The target is an alanine acetyltransferase from Rhodospirillales, possibly a single domain of it.

Target sequence: MLLEGSCACGAVTFTVETPAPYPYCRCYCPDCRKTTGSGGFASWMVANADSLQVTGDDQLAKYHGECPDGHETPGARHFCRKCGSHLWFFDPRWPDDLHPFASAIDTPLPLPPKYVEYNLAHIAPWVPRPEAGPAHELCDGSYTVGMKEWHRRNGLAED

Starting minibinder sequence: GNSARARRRVDDVLDFLKYVGEDETDEEIANFFRFVLKYAKDLKELEGEEKKLFFELLQELLEEVKDNEYLKEYIEEVKKKFQ

Backbone model:
């Protein structure tokens, strides 16, 4: 499925293909909270990195954050240098995968049938803690199941 | 178009080389070498300080992993491509 995305000011627009367009992953780490200016977490999904098409490349900037466990460098969050909108995460250690932030996608996205809520140990005190249940997998730390494997386990992957 | 995409990917290679640490697994490094080989044409077109930095950092990584049996074929292929 082809997704269209953009930054808030319109200086950067992009398209990317995904096997299934569910923004099921919610990361509560300080980097995700701070870089997205969100209500306490970032929502994101997996897409095919080779399908990424960008207009306004010269307006892109990168941020190499460290999560509390000191991992995810050399991966980078890509954002618009004019408005600060964070658009996707890419790590050359997994060069086939792109991780768009759901907040940057303009194509209507369906509600995921199940959420993974992780790094909950870092949840801000003003954010309601999600409750465990059949539609919510909760992790205090990092989430170790890959995004493609999650789609497979939940019957959301095509071919 | 394609030159902008290629430039973005070349920057990703340089970022990995600058930020690679001790925690990367053999498979992660192998994936990175595959990425380097995919963009080898564009990497060979680097000039000036970027070219110097790329080759210095690439050689440092290759020396670090030179005895790694899992990476042996990747190391040989990368060396062939960039000699």
């Amino acid at each position: 499925m082809l997704l269209e995305g953009s930054c808030a000011c319109g200086a950067v627009t992009f398209t990317v293909e995904t096997p299934a367009p569910y923004p099921y992953c919610r990361c509560y780490c300080p980097d995700c909270r701070k870089t997205t200016g969100s209500g306490g977490f970032a929502s994101w999904m997996v897409a095919n990195a080779d399908s990424l098409q960008v207009t306004g490349d010269d307006q892109l900037a990168k941020y190499h954050g460290e999560c509390p466990d000191g991992h995810e460098t050399p991966g980078a969050r890509h954002f618009c240098r004019k408005c600060g909108s964070h658009l996707w995460f890419f790590d050359p250690r997994w060069p086939d995968d792109l991780h768009p932030f759901a907040s940057a996608i303009d194509t209507p996205l369906p509600l995921p049938p199940k959420y993974v809520e992780y790094n909950l140990a870092h949840i801000a005190p003003w954010v309601p803690r999600p409750e465990a249940g059949p539609a919510h997998e909760l992790c205090d730390g990092s989430y170790t199941v890959g995004m493609k494997e999650w789609h497979r386990r939940n019957g959301l992957a095509e071919d | 178009g394609n030159s902008a995409r290629a430039r973005r990917r070349v920057d990703d290679v340089l970022d990995f080389l600058k930020y690679v640490g001790e925690d990367e697994t053999d498979e992660e490094i192998a994936n990175f070498f595959r990425f380097v080989l995919k963009y080898a044409k564009d990497l060979k077109e680097l000039e000036g300080e970027e070219k110097k930095l790329f080759f210095e950092l690439l050689q440092e990584l290759l020396e670090e992993v030179k005895d790694n049996e899992y990476l042996k074929e990747y190391i040989e292929e990368v060396k062939k491509k960039f000699q």

All structures and binding outcomes described here are computational predictions, not measurements.

## Variant 1: F35M

F35, on the binder's second helix, rests against target F90, P92 and P95. Replacing it with methionine is computed to be neutral, so the starting design remains the current lead. M35 keeps only P95, and salt bridges to target K62 and R93 disappear, while binder R9 reaches target D50 and the P95 backbone. These gains may offset the losses.

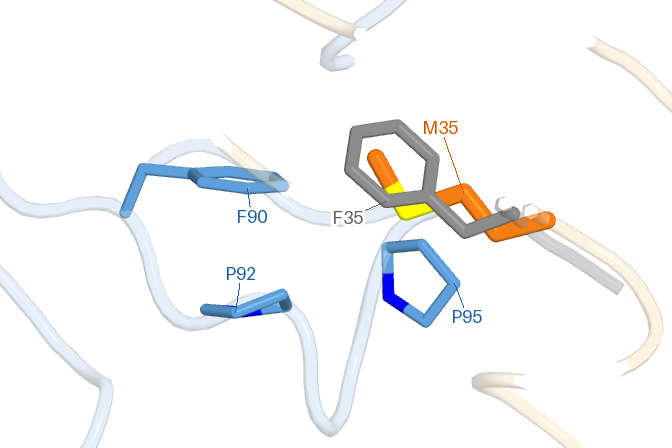
F35M beside target F90, P92 and P95, with the old side chain gray, the new one orange and target residues blue. Only one of the repeated predictions is pictured each time, with dashes for its possible hydrogen bonds; the text counts only contacts that most of the models share.

## Variant 2: V20A

Binder V20 sits in the loop after the first helix and makes no persistent target contact. Alanine here outperforms valine in silico and is carried forward. A20 only grazes target P74, and binder D12 loses its salt bridge to target K62. The contacts hardly explain the gain; perhaps a smaller side chain lets the loop settle more easily.

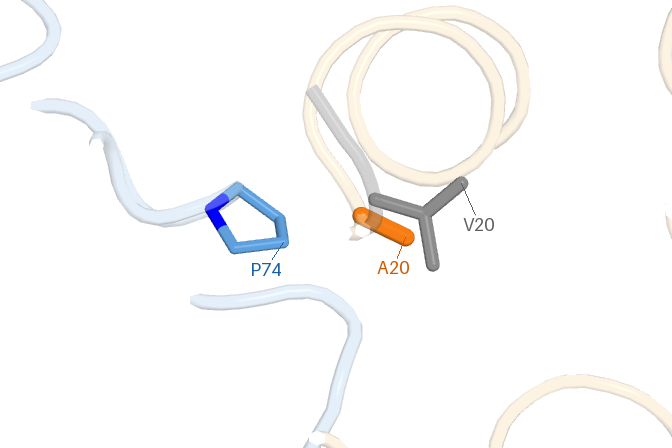
V20A near target P74.

## Variant 3: Y19F, Y39H, V65Q

On the first helix, Y19 lies against target H64, E72 and P74. Binder Y39, on the second, brushes target D50, and V65, on the third, has no lasting contact. The combination is computed to be favorable and becomes the current lead. F19 keeps the tyrosine's partners and adds target T73, while neither H39 nor Q65 engages the target. The ring may fit this loop better without its hydroxyl, but the substitutions cannot be credited separately.

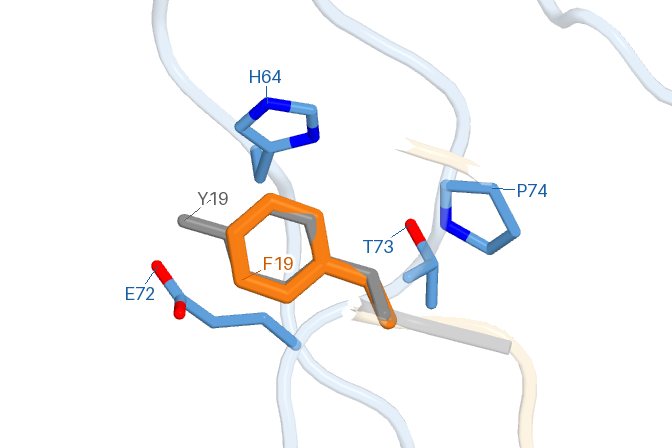
Y19F with target H64, E72, T73 and P74.

## Variant 4: R8L, E28F

R8, on the first helix, leans on target V54 and forms a salt bridge with D57. Binder E28, on the second, lies against target R93 and W94. In silico, the pair underperforms the current lead by a wide margin and is dropped. L8 touches target V54 and L60 but cannot pair with D57. F28 keeps the glutamate's neighbors, though binder E24 no longer nestles against R93. The lost charge pair is a plausible cause, but the bulky F28 may contribute.

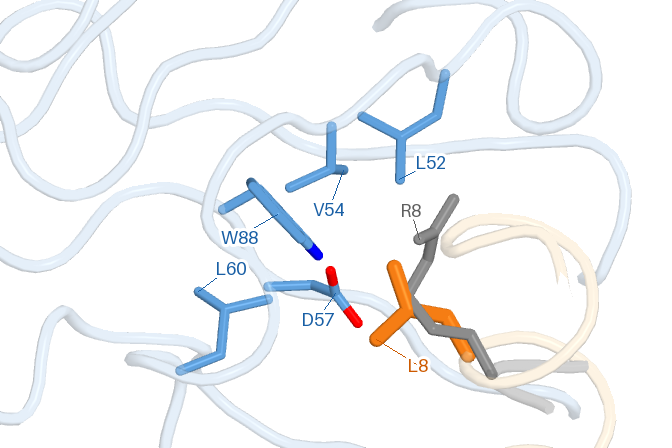
R8L among target L52, V54, D57, L60 and W88.

## Variant 5: F16H

Binder F16, on the first helix, sits against target P74, P92 and R93. Histidine is computed to be unfavorable, and phenylalanine stays. H16 has the same partners, and binder E28 and N31 even add contacts with R93. Proline rings and the aliphatic stem of arginine probably suit a nonpolar phenyl ring better than a smaller, polar imidazole.

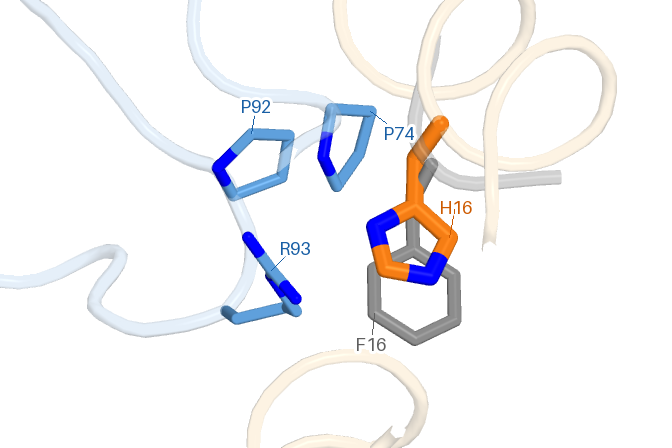
F16H against target P74, P92 and R93.

## Variant 6: G21A

G21 is a binder loop residue with no regular target partner. Alanine makes no appreciable computed difference and is not adopted. A21 finds no partner either, suggesting that the loop tolerates a methyl group without benefiting from it.

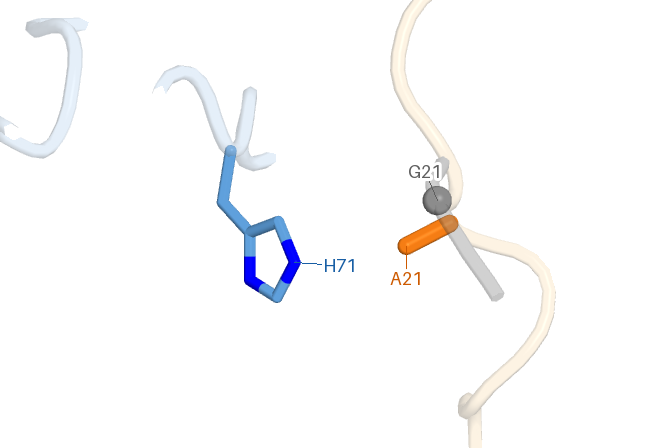
G21A with target H71.

## Variant 7: R8Q, E24D

Binder R8 holds target V54 and D57, while E24, in the binder's loop, lies along target R93 and pairs with its charge. This variant is computed to be strongly unfavorable and is discarded. Q8 only skims target L52, V54, L60, H78 and W88. D24 keeps the salt bridge but not the packing, and binder F35 loses target P92. As with leucine, removing R8 removes the D57 pairing, which points toward the arginine, although neither variant isolates it.

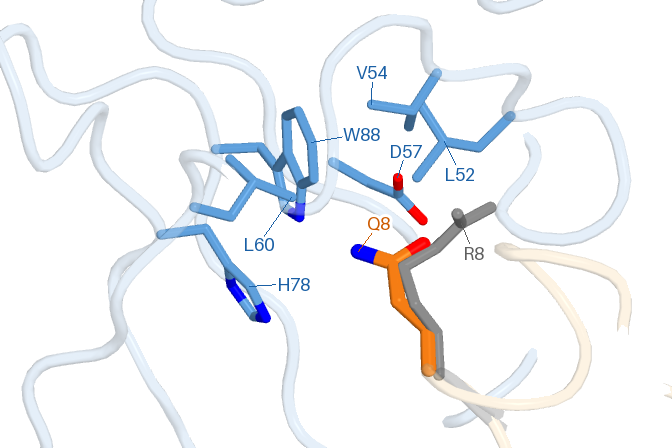
R8Q among target L52, V54, D57, L60, H78 and W88.

## Variant 8: D12N

In the current lead, D12 on the first helix rests on target F90. Its neutral counterpart, asparagine, underperforms in silico and is not kept. N12 still touches F90, but binder F16 loses target P74, and binder F35 loses F90 and P92. The carboxylate may help position the neighboring rings, even without a stable salt bridge of its own.

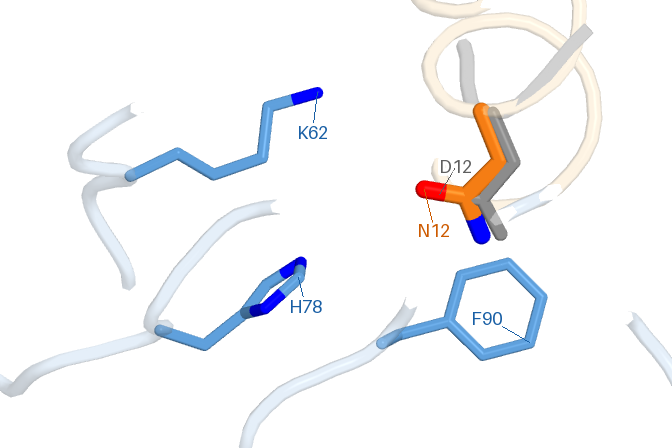
D12N with target K62, H78 and F90.

## Variant 9: A4S, R9M, N31E

On the first helix, A4 touches target D57 and R9 touches target F90; on the second, N31 hydrogen-bonds to the backbone of target R93. Together the substitutions underperform badly in silico, leaving the current lead in place. S4 adds a hydrogen bond to D57, M9 disengages, and binder F35 loses target F90 and P92. E31 meets target P95 but gives up the backbone bond and approaches the acidic D96. Trading a hydrogen-bond donor for charge repulsion is a likely part of the cost.

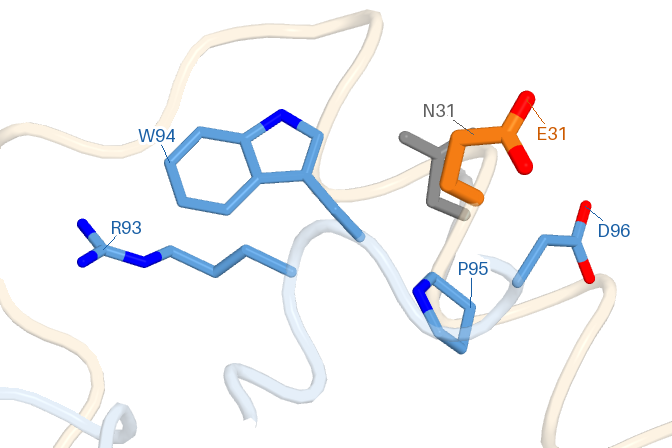
N31E beside target R93, W94, P95 and D96.

## Variant 10: D12L

Binder D12, which lies on target F90, now becomes leucine. The substitution is computed to be unfavorable, so aspartate remains. L12 spreads across target F90, P92 and P95, but binder R8 leaves target V54 and D57 for L52. Binder R9 gains a salt bridge to target D50, and F16 loses target P74. Like asparagine, leucine seems to disturb the surrounding interface, here outweighing its extra hydrophobic contact.

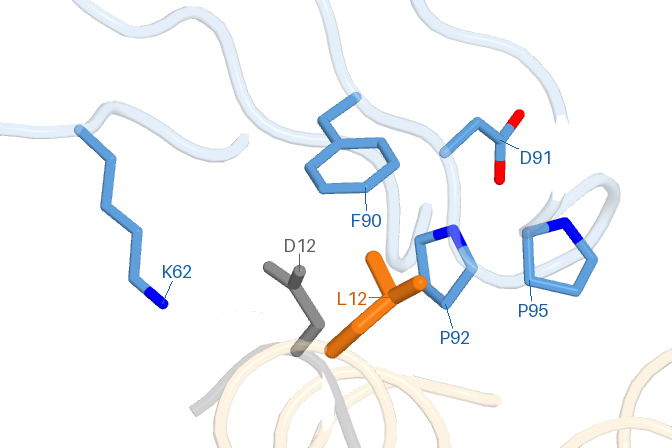
D12L with target K62, F90, D91, P92 and P95.

## Variant 11: L14F, L43V

Neither L14, on the first helix, nor L43, on the second, is in sustained contact with the target. The pair outperforms the current lead in silico, and both substitutions are carried forward. The new side chains also stay off the target, while binder E27 gains target W94 and F16 loses target P74. Altered packing between the binder's helices could be responsible, but direct contacts offer no clear explanation.

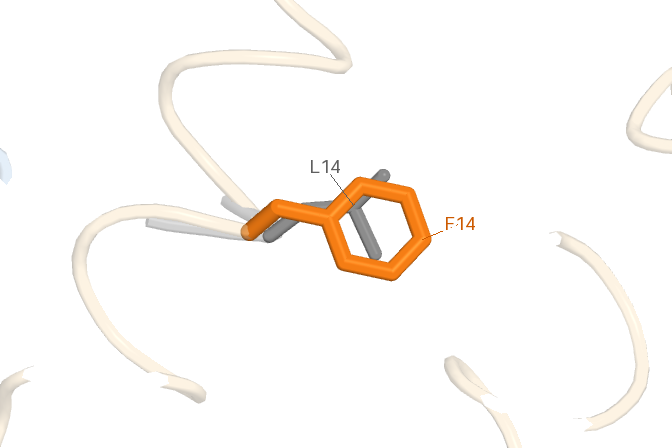
L14F, with no target residue near enough to draw.

## Variant 12: A4P, E28Q

Binder A4 touches target D57, and E28 rests against target R93 and W94. The computed result is level with the current lead, and neither substitution is retained. P4 and Q28 keep the same partners. Position 28 apparently needs no negative charge, and proline may be tolerated because it falls so near the start of the helix.

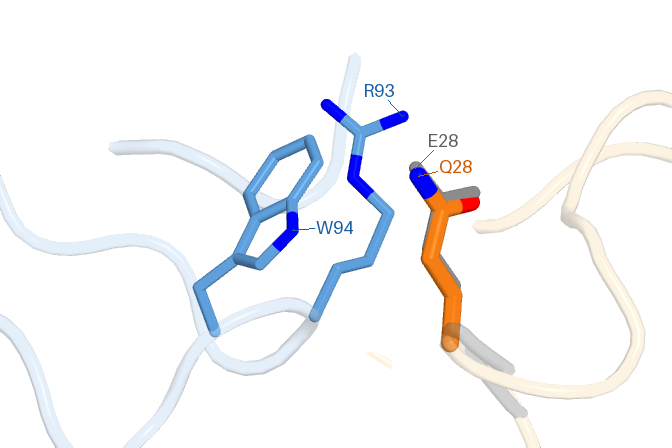
E28Q against target R93 and W94.

## Variant 13: D15M, F19L, E28Y

D15, on the first helix, forms a salt bridge with target K62 and both touches and hydrogen-bonds to H64. Binder F19 covers target H64 and E72 through P74, while E28 meets target R93 and W94. The trio is computed to be highly unfavorable and is rejected. The binder cannot be placed reliably on the target, so its new contacts are unknown. Removing both the carboxylate and the ring beside H64 could undo that patch, though Y28 may also matter.

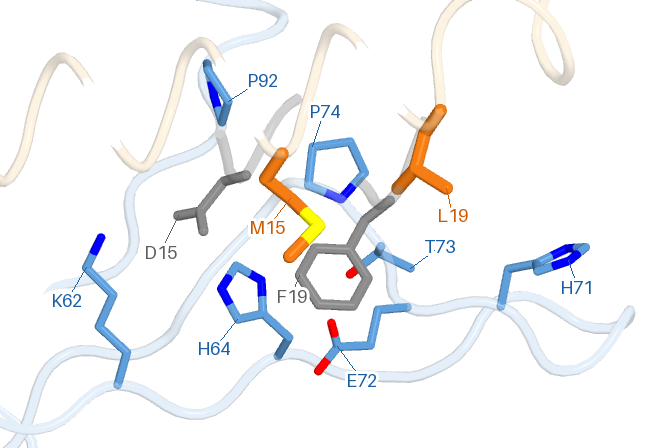
D15M and F19L with target K62, H64, H71 through P74, and P92.

## Variant 14: A4P, F35Y

Binder A4 sits against target D57, and F35 now lies on target F90 and P95. In silico this variant roughly matches the current lead, which stands. P4 and Y35 preserve those contacts, so the added hydroxyl appears to be accommodated without helping.

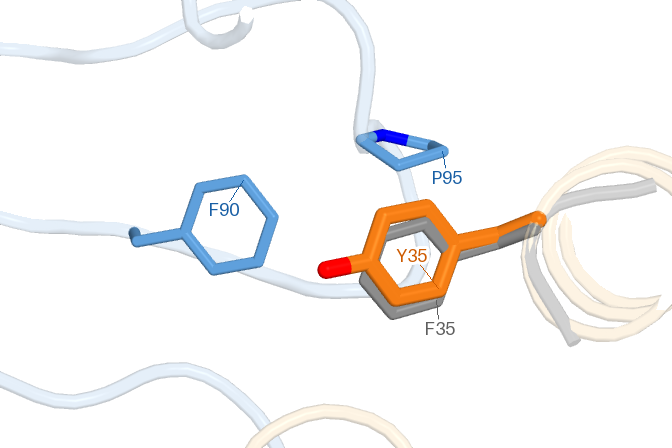
F35Y beside target F90 and P95.

## Variant 15: D15E, F35L

Binder D15 engages target K62 and H64, and F35 covers target F90 and P95. The double substitution underperforms sharply in silico and is set aside. E15 keeps the K62 salt bridge and still touches H64, but loses the hydrogen bond; L35 reaches only P95. Since methionine at 35 shed F90 without a net penalty in an earlier background, glutamate's extra length is the likelier cause, though it is not tested alone.

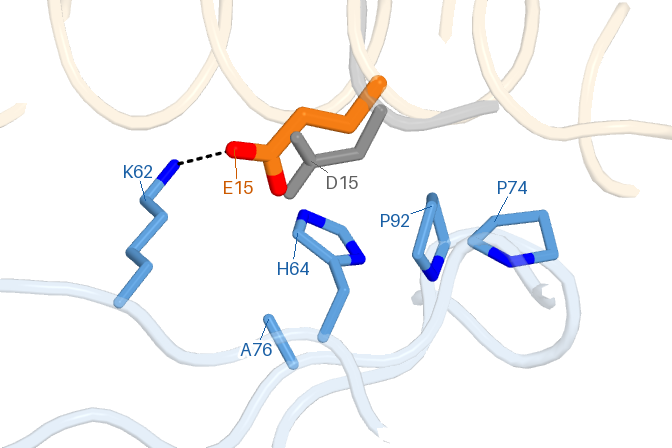
D15E among target K62, H64, P74, A76 and P92.

## Variant 16: R9Y, F19Q, G21A

Binder R9 and G21 lightly brush target F90 and H71, respectively, while F19 spans target H64 and E72 through P74. These substitutions are computed to be very unfavorable and are not kept. Y9 and A21 have no stable partners, and Q19 retains only T73 and P74. Salt bridges form to target K62 and D96, but contacts from binder R5, R8 and E27 are lost. G21A was neutral alone, so suspicion falls on the missing ring at 19 or arginine at 9.

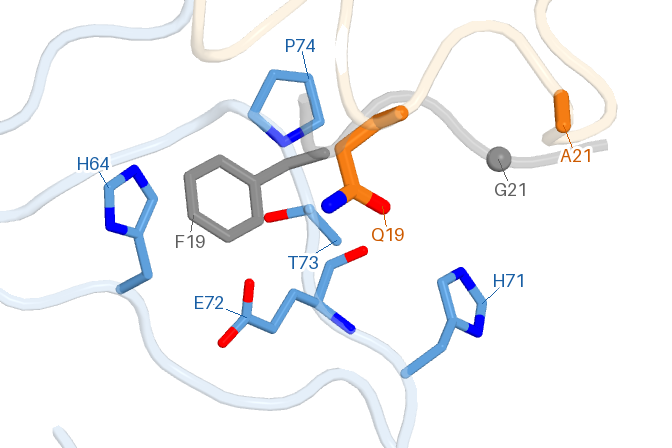
F19Q and G21A with target H64 and H71 through P74.

## What the target wants

The best design is variant 11, which carries L14F, Y19F, V20A, Y39H, L43V and V65Q. It far outperforms the start in silico, and its interface is predicted with confidence.

Final sequence: GNSARARRRVDDVFDFLKFAGEDETDEEIANFFRFVLKHAKDVKELEGEEKKLFFELLQELLEEQKDNEYLKEYIEEVKKKFQ

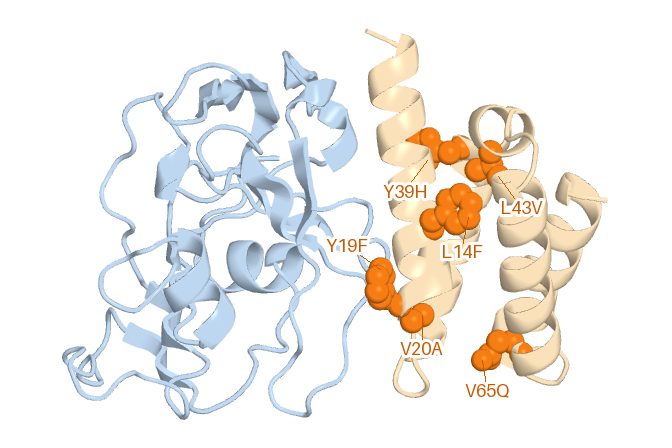
The final complex, with the target pale blue, the binder pale orange and side chains that differ from the start as orange spheres.

The predictions favor a first helix that combines well-placed charges with nonpolar rings. That means arginine at 8 for target D57, aspartate at 12 beside target F90, and aspartate at 15 for target K62 and H64. Phenylalanine suits position 16, against target P92 and R93, and position 19, against target H64 and E72 through P74. Single substitutions support the choices at 12 and 16; the others are inferred from combinations.

On the second helix, the predictions favor a hydrogen-bond donor at 31 for the target R93 backbone and a large, mostly nonpolar residue at 35 over target P95, where methionine and tyrosine also serve. Glutamate or glutamine suits 28. Binder R5 and K38 engage target D50 but are untested.

They argue against an acid near target D96, a polar ring at 16, and trading the first helix's charged contacts for hydrophobic ones. The computed gains come from variants that preserve this central chemistry while adjusting residues at the edge of the interface or away from it.